The target is YbeY from an alphaproteobacterium, a member of a conserved family of bacterial endoribonucleases linked to ribosomal RNA maturation. The binder is a nanobody, a single antibody domain that meets its target mainly through three loops, CDR1, CDR2 and CDR3. Both chains are numbered sequentially, from the first residue shown.

Target sequence: MQAIPSSGEPNRQGDVSILLTDDATIARLNADHRGKSGPTNVLSFPAHESAQDWLGDIAIAHGVVMREADERSIAPRDHLIHLLIHGFLHLHGYDHIDDEDAERMEAIERRALARLDIADPYAVGGRMND

Starting nanobody sequence: QVQLQESGGGLVQPGGSLRLSCSASGSTSSIFDIGWYRQALGKQRELVANIIVGIITSYIDSVKGRFTISRDNAKNMVYLQMNSLKPEDTAVYFCNAESLDPFSPEGVDEYWGQGTQVTVSS

Co-folded model of the target and the binder:
Amino acid sequence: MQAIPSSGEPNRQGDVSILLTDDATIARLNADHRGKSGPTNVLSFPAHESAQDWLGDIAIAHGVVMREADERSIAPRDHLIHLLIHGFLHLHGYDHIDDEDAERMEAIERRALARLDIADPYAVGGRMND
Amino acid sequence: QVQLQESGGGLVQPGGSLRLSCSASGSTSSIFDIGWYRQALGKQRELVANIIVGIITSYIDSVKGRFTISRDNAKNMVYLQMNSLKPEDTAVYFCNAESLDPFSPEGVDEYWGQGTQVTVSS
């Protein structure tokens, strides 16, 4: 089973760097980046506009992913894939501040996940809180 | 715009191997899903394997353990290594990518290569 990579160091994937980390580290990033306390599942750090061909960084908390997947009775791999796509969309300037923007972003996520036979993560309601 | 070009198809005996290549060019930084579909004569096109955000690989059950998808970011190449080929794997194989496009009504654009024939026959 290759549900979740376990490296503690950033993993460069083309124009994106992905960090799989722990609750403490992502809580610090969440406080520094968004001014919020506690761990969160995914954070996106878009590159400075002057950076050539670099999109930015995505950080995902392993512990949060595992707990959320368990709580929702879904495979951790499926949840991780959703969070990666979600973070990638944020790097490209998508957001979900208002309903129209959220619907556009969620539609892309559903389409991508459906190709992988992953259930619609928004079927039971609830918008990502990031 | 993204352009995809496949190569590496051909005729092979059962149990043999082939390596398909897909060259991606153009605005490739927005690609979030790239992979391989196949279409056998008289059947619908089906996903075979793909890579999501360059990290997560997925395969249909019938090819698991025999096929491996990989990529070379420096060359913008995606590969499908096909081992232990069976007559059932005979099909045209297509490279496919989805990229983000905020000006598209659906938010994404889909791109296809022209396909490469794989024939597994004695």

The site on YbeY is mostly helical. Its center is greasy: Ile81, Leu84, Ile85, Phe88, Leu89, Ile108, Ala112 and Leu116. Around this patch lie the positively charged Arg104, Arg111 and Arg115, along with His92 and Tyr94, which offer both ring surface and polar groups. In the starting model, CDR2 and Leu100 of CDR3 cover much of the greasy patch, while the binder's Asp33 and Glu98 pair with the arginines.

The structures and binding effects described here are all computed; plausible as they may look, none has been measured.

Each mutant is compared with the parent sequence, meaning the best design so far.

## Mutant 1: S30N

Ser30 sits in CDR1, near the target's His92 but hardly in contact with it. The substitution puts a larger polar side chain there. It is predicted to be harmless, with no real change in binding, and the parent sequence stays as it is. Asn30 now rests against His92, and the binder's Leu100 also reaches Ile108. The extra contact at His92 probably lies too far toward the edge to count for much.

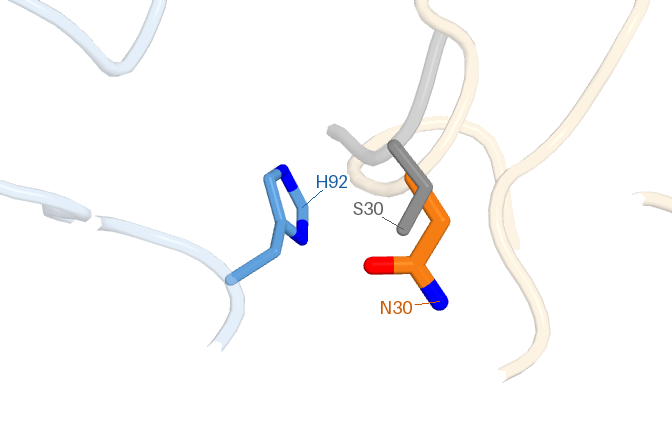
Close-up of S30N beside the target's His92, with the old side chain in gray, the new one in orange and the target residue in blue. Throughout, dashed lines are the polar contacts of just the one model drawn; some don't hold up in repeat predictions, and the text doesn't count them.

## Mutant 2: S30N and L100Y

S30N returns, joined by a substitution in CDR3. Leu100 nestles among the target's Phe88, Leu89, His92 and Tyr94. The predicted effect of the pair is strongly negative, and neither substitution is kept. Tyr100 hydrogen-bonds to His92 and still touches Tyr94, but loses Phe88 and Leu89. Asn30 also hydrogen-bonds to His92. Since S30N alone is neutral, L100Y is the likely cause; a bulky aromatic ring seems to suit this spot less well than compact leucine.

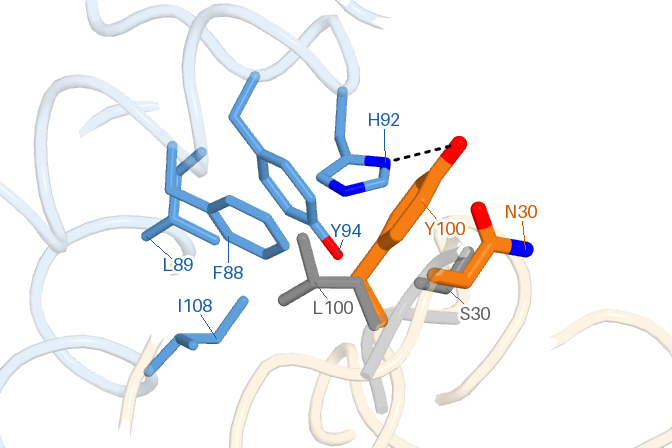
Close-up of S30N and L100Y with the target's Phe88, Leu89, His92, Tyr94 and Ile108.

## Mutant 3: V108I

The binder's Val108, in CDR3, packs against the target's Ile108 and Arg111. Isoleucine is slightly larger and just as greasy. The calculation neither favors nor disfavors the substitution, so valine remains. Ile108 of the binder keeps both contacts and adds a backbone hydrogen bond to Arg111. Elsewhere, Glu98 loses its salt bridge with Arg111, and Gly107 its backbone hydrogen bond to Tyr94. These gains and losses may simply cancel.

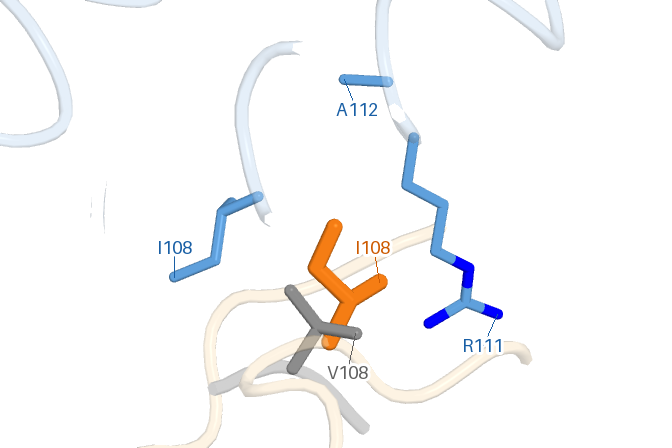
Close-up of V108I with the target's Ile108, Arg111 and Ala112.

## Mutant 4: T57E

Thr57 lies at the margin of CDR2, only just within reach of the target's Arg77. The substitution brings in a negative charge. Its predicted effect is neutral, and the parent sequence is unchanged. Position 57 now makes a backbone hydrogen bond to Arg77, but the model shows no salt bridge from the new acid. That may be why the added charge brings no benefit.

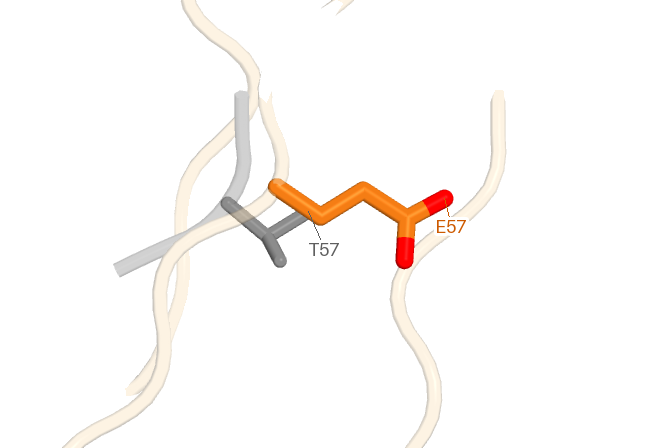
Close-up of T57E, with no target residue close enough to be drawn.

## Mutant 5: V108T

Position 108 of the binder is tried again, this time with threonine, close to valine in size but more polar. Val108 still packs on the target's Ile108 and Arg111. The substitution is computed to be neither favorable nor unfavorable, and it is not carried forward. Thr108 keeps the contact with Ile108 and exchanges its packing on Arg111 for a hydrogen bond. Phe32 picks up Ile85, Leu89 and Ile108. The site seems to accept either kind of contact with Arg111.

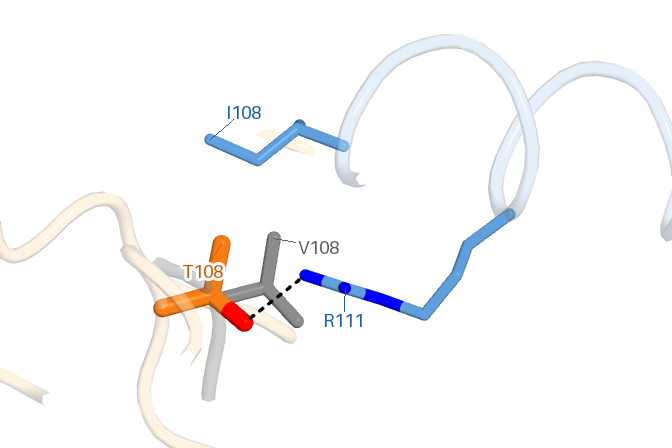
Close-up of V108T with the target's Ile108 and Arg111.

## Mutant 6: D101I

Asp101, in CDR3, makes only slight contact with the target's Tyr94. The substitution trades its charge for a greasy side chain. It is predicted to be harmless but no help, so aspartate stays. Ile101 makes a backbone hydrogen bond to Tyr94, and Phe32 again gains Ile85, Leu89 and Ile108. The contacts do not explain why these additions leave the prediction flat.

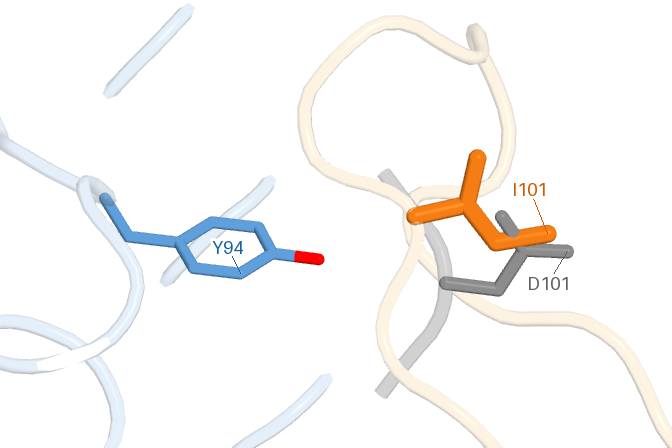
Close-up of D101I with the target's Tyr94.

## Mutant 7: N50R and G54I

Both substitutions fall in CDR2. Asn50 grazes the target's Leu116, and Gly54 lies close to Gln13 with little contact. Together they are predicted to make no difference, and neither is kept. Ile54 packs on Gln13, Val16 and Ile18. Arg50 packs on Leu116 but sits close to Arg115, which carries the same charge. Ile52 loses Ile85, and Gly107 loses its backbone bond to Tyr94. Repulsion between the arginines may offset the new packing, though the two substitutions are not tested apart.

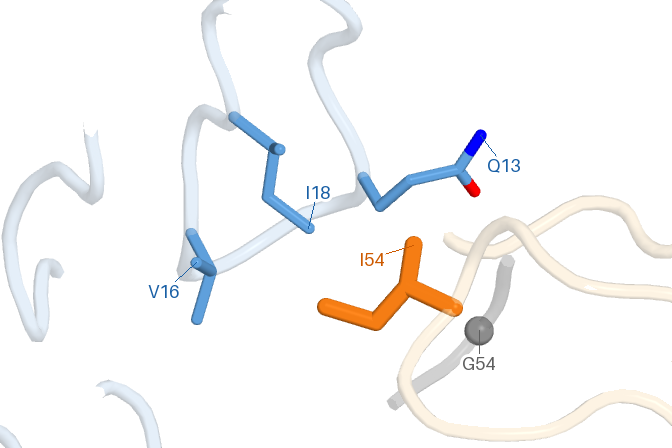
Close-up of G54I with the target's Gln13, Val16 and Ile18.

## Mutant 8: S30N and E98D

S30N is now paired with a substitution in CDR3. Glu98 packs on the target's Arg111 and Arg115 and forms salt bridges with both. Aspartate has the same charge on a shorter side chain. The pair is computed to be neutral, and the parent sequence stands. Asp98 holds both salt bridges but packs only on Arg111. Leu100 loses Phe88, while Ile52 gains Ala112. Keeping the negative charge is probably what makes the shorter acid acceptable.

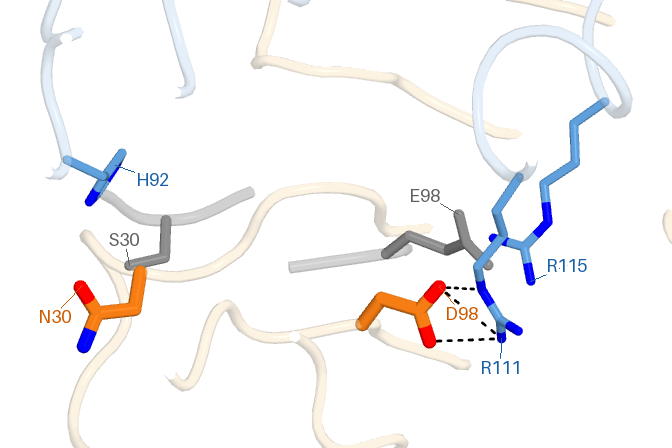
Close-up of S30N and E98D with the target's His92, Arg111 and Arg115.

## Mutant 9: E98D and P102K

E98D appears again, now with a second CDR3 substitution. Glu98 has the contacts just described, and Pro102 barely meets the target's Tyr94 and Arg104. The pair is favored by the calculation, and both substitutions enter the parent sequence. Asp98 keeps its two salt bridges. Lys102 packs on Tyr94 and makes a backbone hydrogen bond to it, while Phe32 gains Ile85, Leu89 and Ile108. Because E98D is neutral beside S30N, the gain more likely comes from P102K, whose long side chain can cover more of Tyr94. P102K is never tested alone, however.

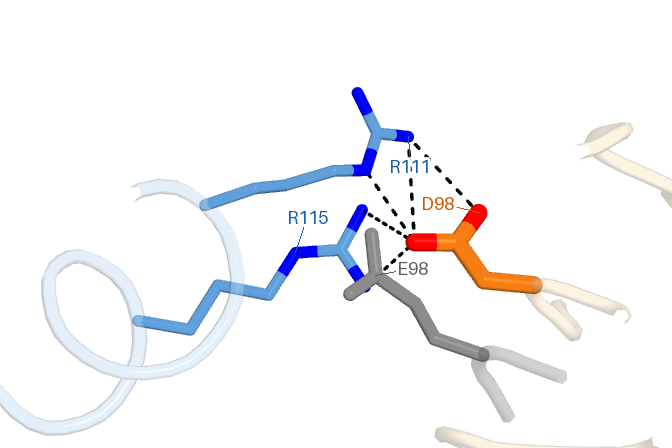
Close-up of E98D with the target's Arg111 and Arg115.

## Mutant 10: S30I and E106R

Ser30 still has little contact with the target's His92, and Glu106, in CDR3, only brushes Arg104 and Ile108. One substitution adds a greasy side chain, and the other reverses a charge. The predicted effect is neither positive nor negative, and both are dropped. Ile30 packs on Phe88 and His92, while Arg106 touches no more than Glu106 did. Ser29 loses a backbone hydrogen bond to His92, Val53 loses Ile85, and Leu100 loses Phe88. Those losses may cancel what Ile30 gains.

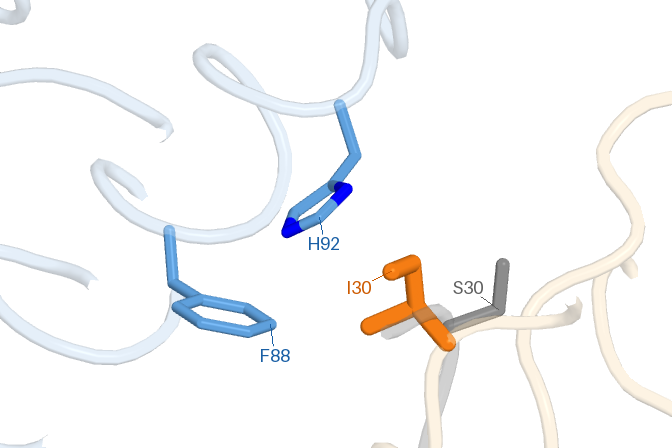
Close-up of S30I with the target's Phe88 and His92.

## Mutant 11: S104T

The binder's Ser104, in CDR3, makes a backbone hydrogen bond to the target's Arg104. Threonine adds a little bulk and keeps the hydroxyl. The substitution is predicted to be harmless, without improving binding, and serine stays. The backbone bond persists, while Leu47 loses its packing on Arg115. As the contact at this position comes from the backbone, the choice of side chain probably matters little.

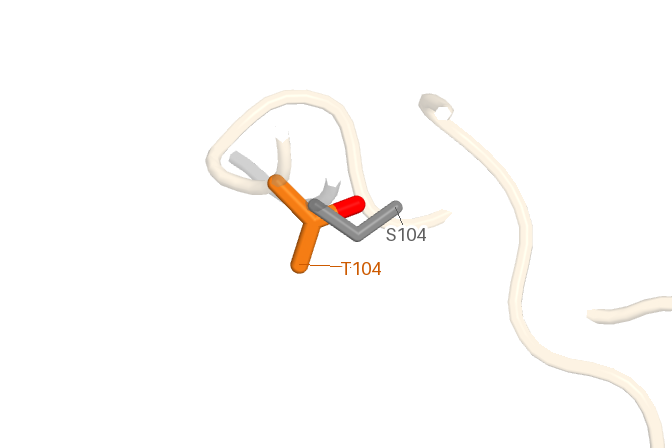
Close-up of S104T, with no target residue close enough to be drawn.

## Mutant 12: V53I

Val53, in CDR2, packs on the target's Ile85 and Phe88. Isoleucine extends the same greasy character a little further. The substitution is predicted to be helpful, and it joins the parent sequence. Ile53 keeps both contacts and adds Leu84. The larger side chain probably covers more of the greasy patch.

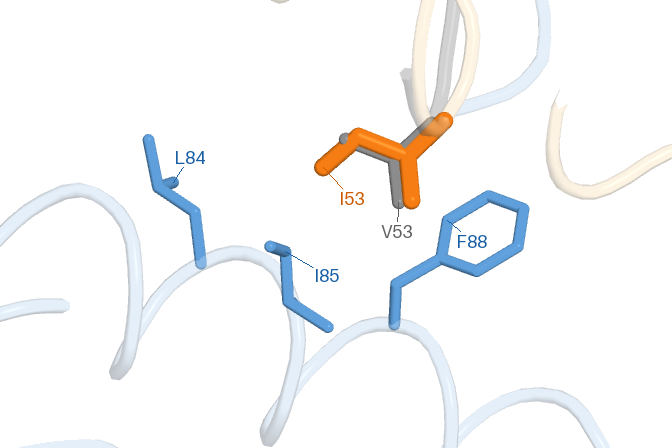
Close-up of V53I with the target's Leu84, Ile85 and Phe88.

## Mutant 13: F32I and I52V

In the current parent sequence, Phe32 of CDR1 spreads over the target's Ile85, Phe88, Leu89, Ile108 and Ala112. Ile52 of CDR2 packs on Ile85, Ala112 and Leu116. Both substitutions make a greasy side chain smaller. The pair is computed to be favorable, and both are carried forward. Ile32 touches only Phe88, and Val52 keeps Ile85 and Leu116. Asn96 gains a hydrogen bond to Arg115, but positions 101, 102 and 107 lose backbone bonds to Tyr94. With so many contacts lost, the model does not explain the gain, nor can it be assigned to either substitution.

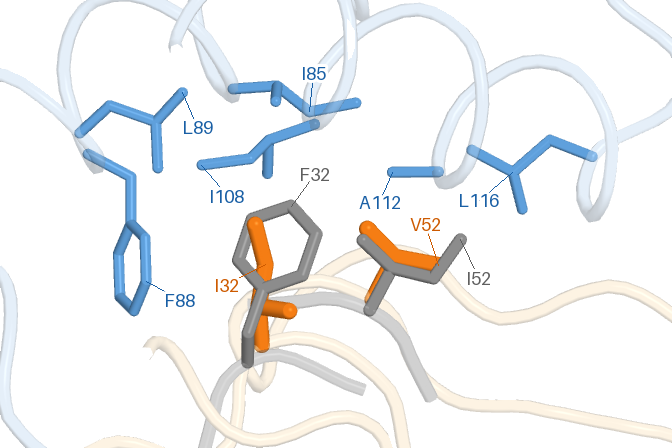
Close-up of F32I and I52V with the target's Ile85, Phe88, Leu89, Ile108, Ala112 and Leu116.

## Mutant 14: N50I and I53Y

Asn50 barely touches the target's Arg115 and Leu116, whereas Ile53 packs on Leu84, Ile85 and Phe88. The pair is disfavored by the calculation, and the parent sequence keeps Asn50 and Ile53. Ile50 packs on Arg115. Tyr53 holds on to Phe88 and gains packing and a hydrogen bond at His92, but gives up Leu84 and Ile85. Losing greasy contact at position 53 may be the cost, although N50I could contribute.

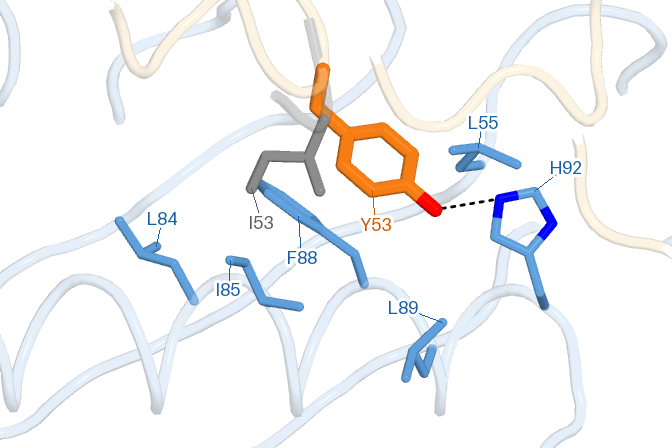
Close-up of I53Y with the target's Leu55, Leu84, Ile85, Phe88, Leu89 and His92.

## Mutant 15: V52T and L100F

Val52 packs on the target's Ile85 and Leu116, and Leu100 on Leu89, His92, Tyr94 and Ile108. One substitution adds polarity, the other an aromatic ring. Together they are predicted to be very harmful, and neither is kept. Thr52 retains both of its contacts. Phe100 gains Phe88 but loses Ile108, and Ile32 loses Phe88. The pair is not separated, but L100Y also came with a large predicted loss, so the bulk of an aromatic ring at position 100 is the likelier problem.

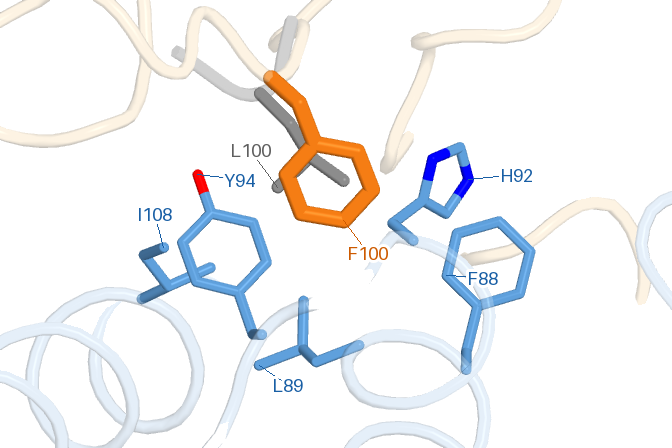
Close-up of L100F with the target's Phe88, Leu89, His92, Tyr94 and Ile108.

## Mutant 16: N50W and K102E

Asn50 again has only slight contact with the target's Arg115 and Leu116. Lys102 packs on Tyr94 and makes a backbone hydrogen bond to Arg104. The predicted effect of the pair is negative, and the parent sequence keeps both original residues. Trp50 packs on Arg115. Glu102 keeps the backbone bond but loses Tyr94, and the model shows no salt bridge between it and Arg104. The lost packing on Tyr94 may matter, but the share due to N50W is unknown.

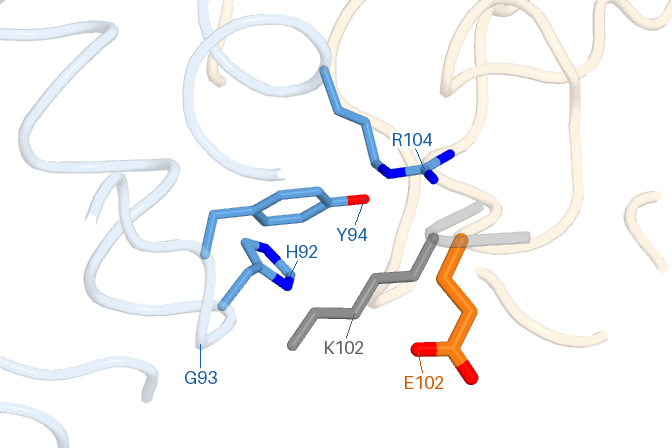
Close-up of K102E with the target's His92, Gly93, Tyr94 and Arg104.

## The best design

The best design is the parent sequence that emerged from mutant 13. It carries F32I, I52V, V53I, E98D and P102K, and its predicted binding is far better than that of the starting nanobody.

Final nanobody sequence: QVQLQESGGGLVQPGGSLRLSCSASGSTSSIIDIGWYRQALGKQRELVANIVIGIITSYIDSVKGRFTISRDNAKNMVYLQMNSLKPEDTAVYFCNADSLDKFSPEGVDEYWGQGTQVTVSS

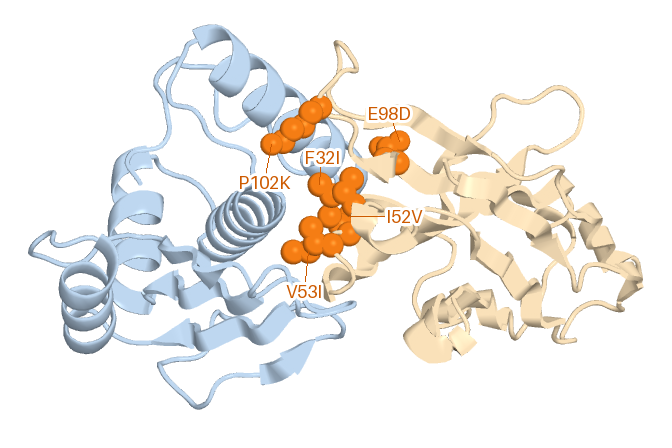
The whole final complex, with the target in pale blue, the binder in pale orange and the side chains that differ from the start as orange spheres.

## What this target wants from a binder

The predictions favor a greasy center with an acidic flank. At position 100, leucine is the side chain to keep: both mutants with an aromatic ring there fare far worse, although each carries a second substitution. Position 53 favors isoleucine over valine, and tyrosine looks doubtful. Isoleucine at 32 and valine at 52 are favored as a pair, for reasons the contacts leave open. Ile55 and Ile56 extend the greasy surface, but neither is varied.

For the arginines, the binder needs negative charge. Position 98 accepts glutamate or aspartate, and in the final model Asp33, Asp98 and Glu110 all form salt bridges with Arg115, two of them also with Arg111. Tyr37 and Asn96 add hydrogen bonds to Arg115. Lysine at 102 appears useful against Tyr94, while glutamate there is suspect.

Positions 30, 57, 101, 104 and 108 tolerate the changes tried, so they offer freedom more than gain. At position 50, no replacement brings a predicted benefit, though none is tested alone. Above all, a new contact is not proof of better binding: several mutants gain contacts without any predicted improvement, and one favored pair loses many.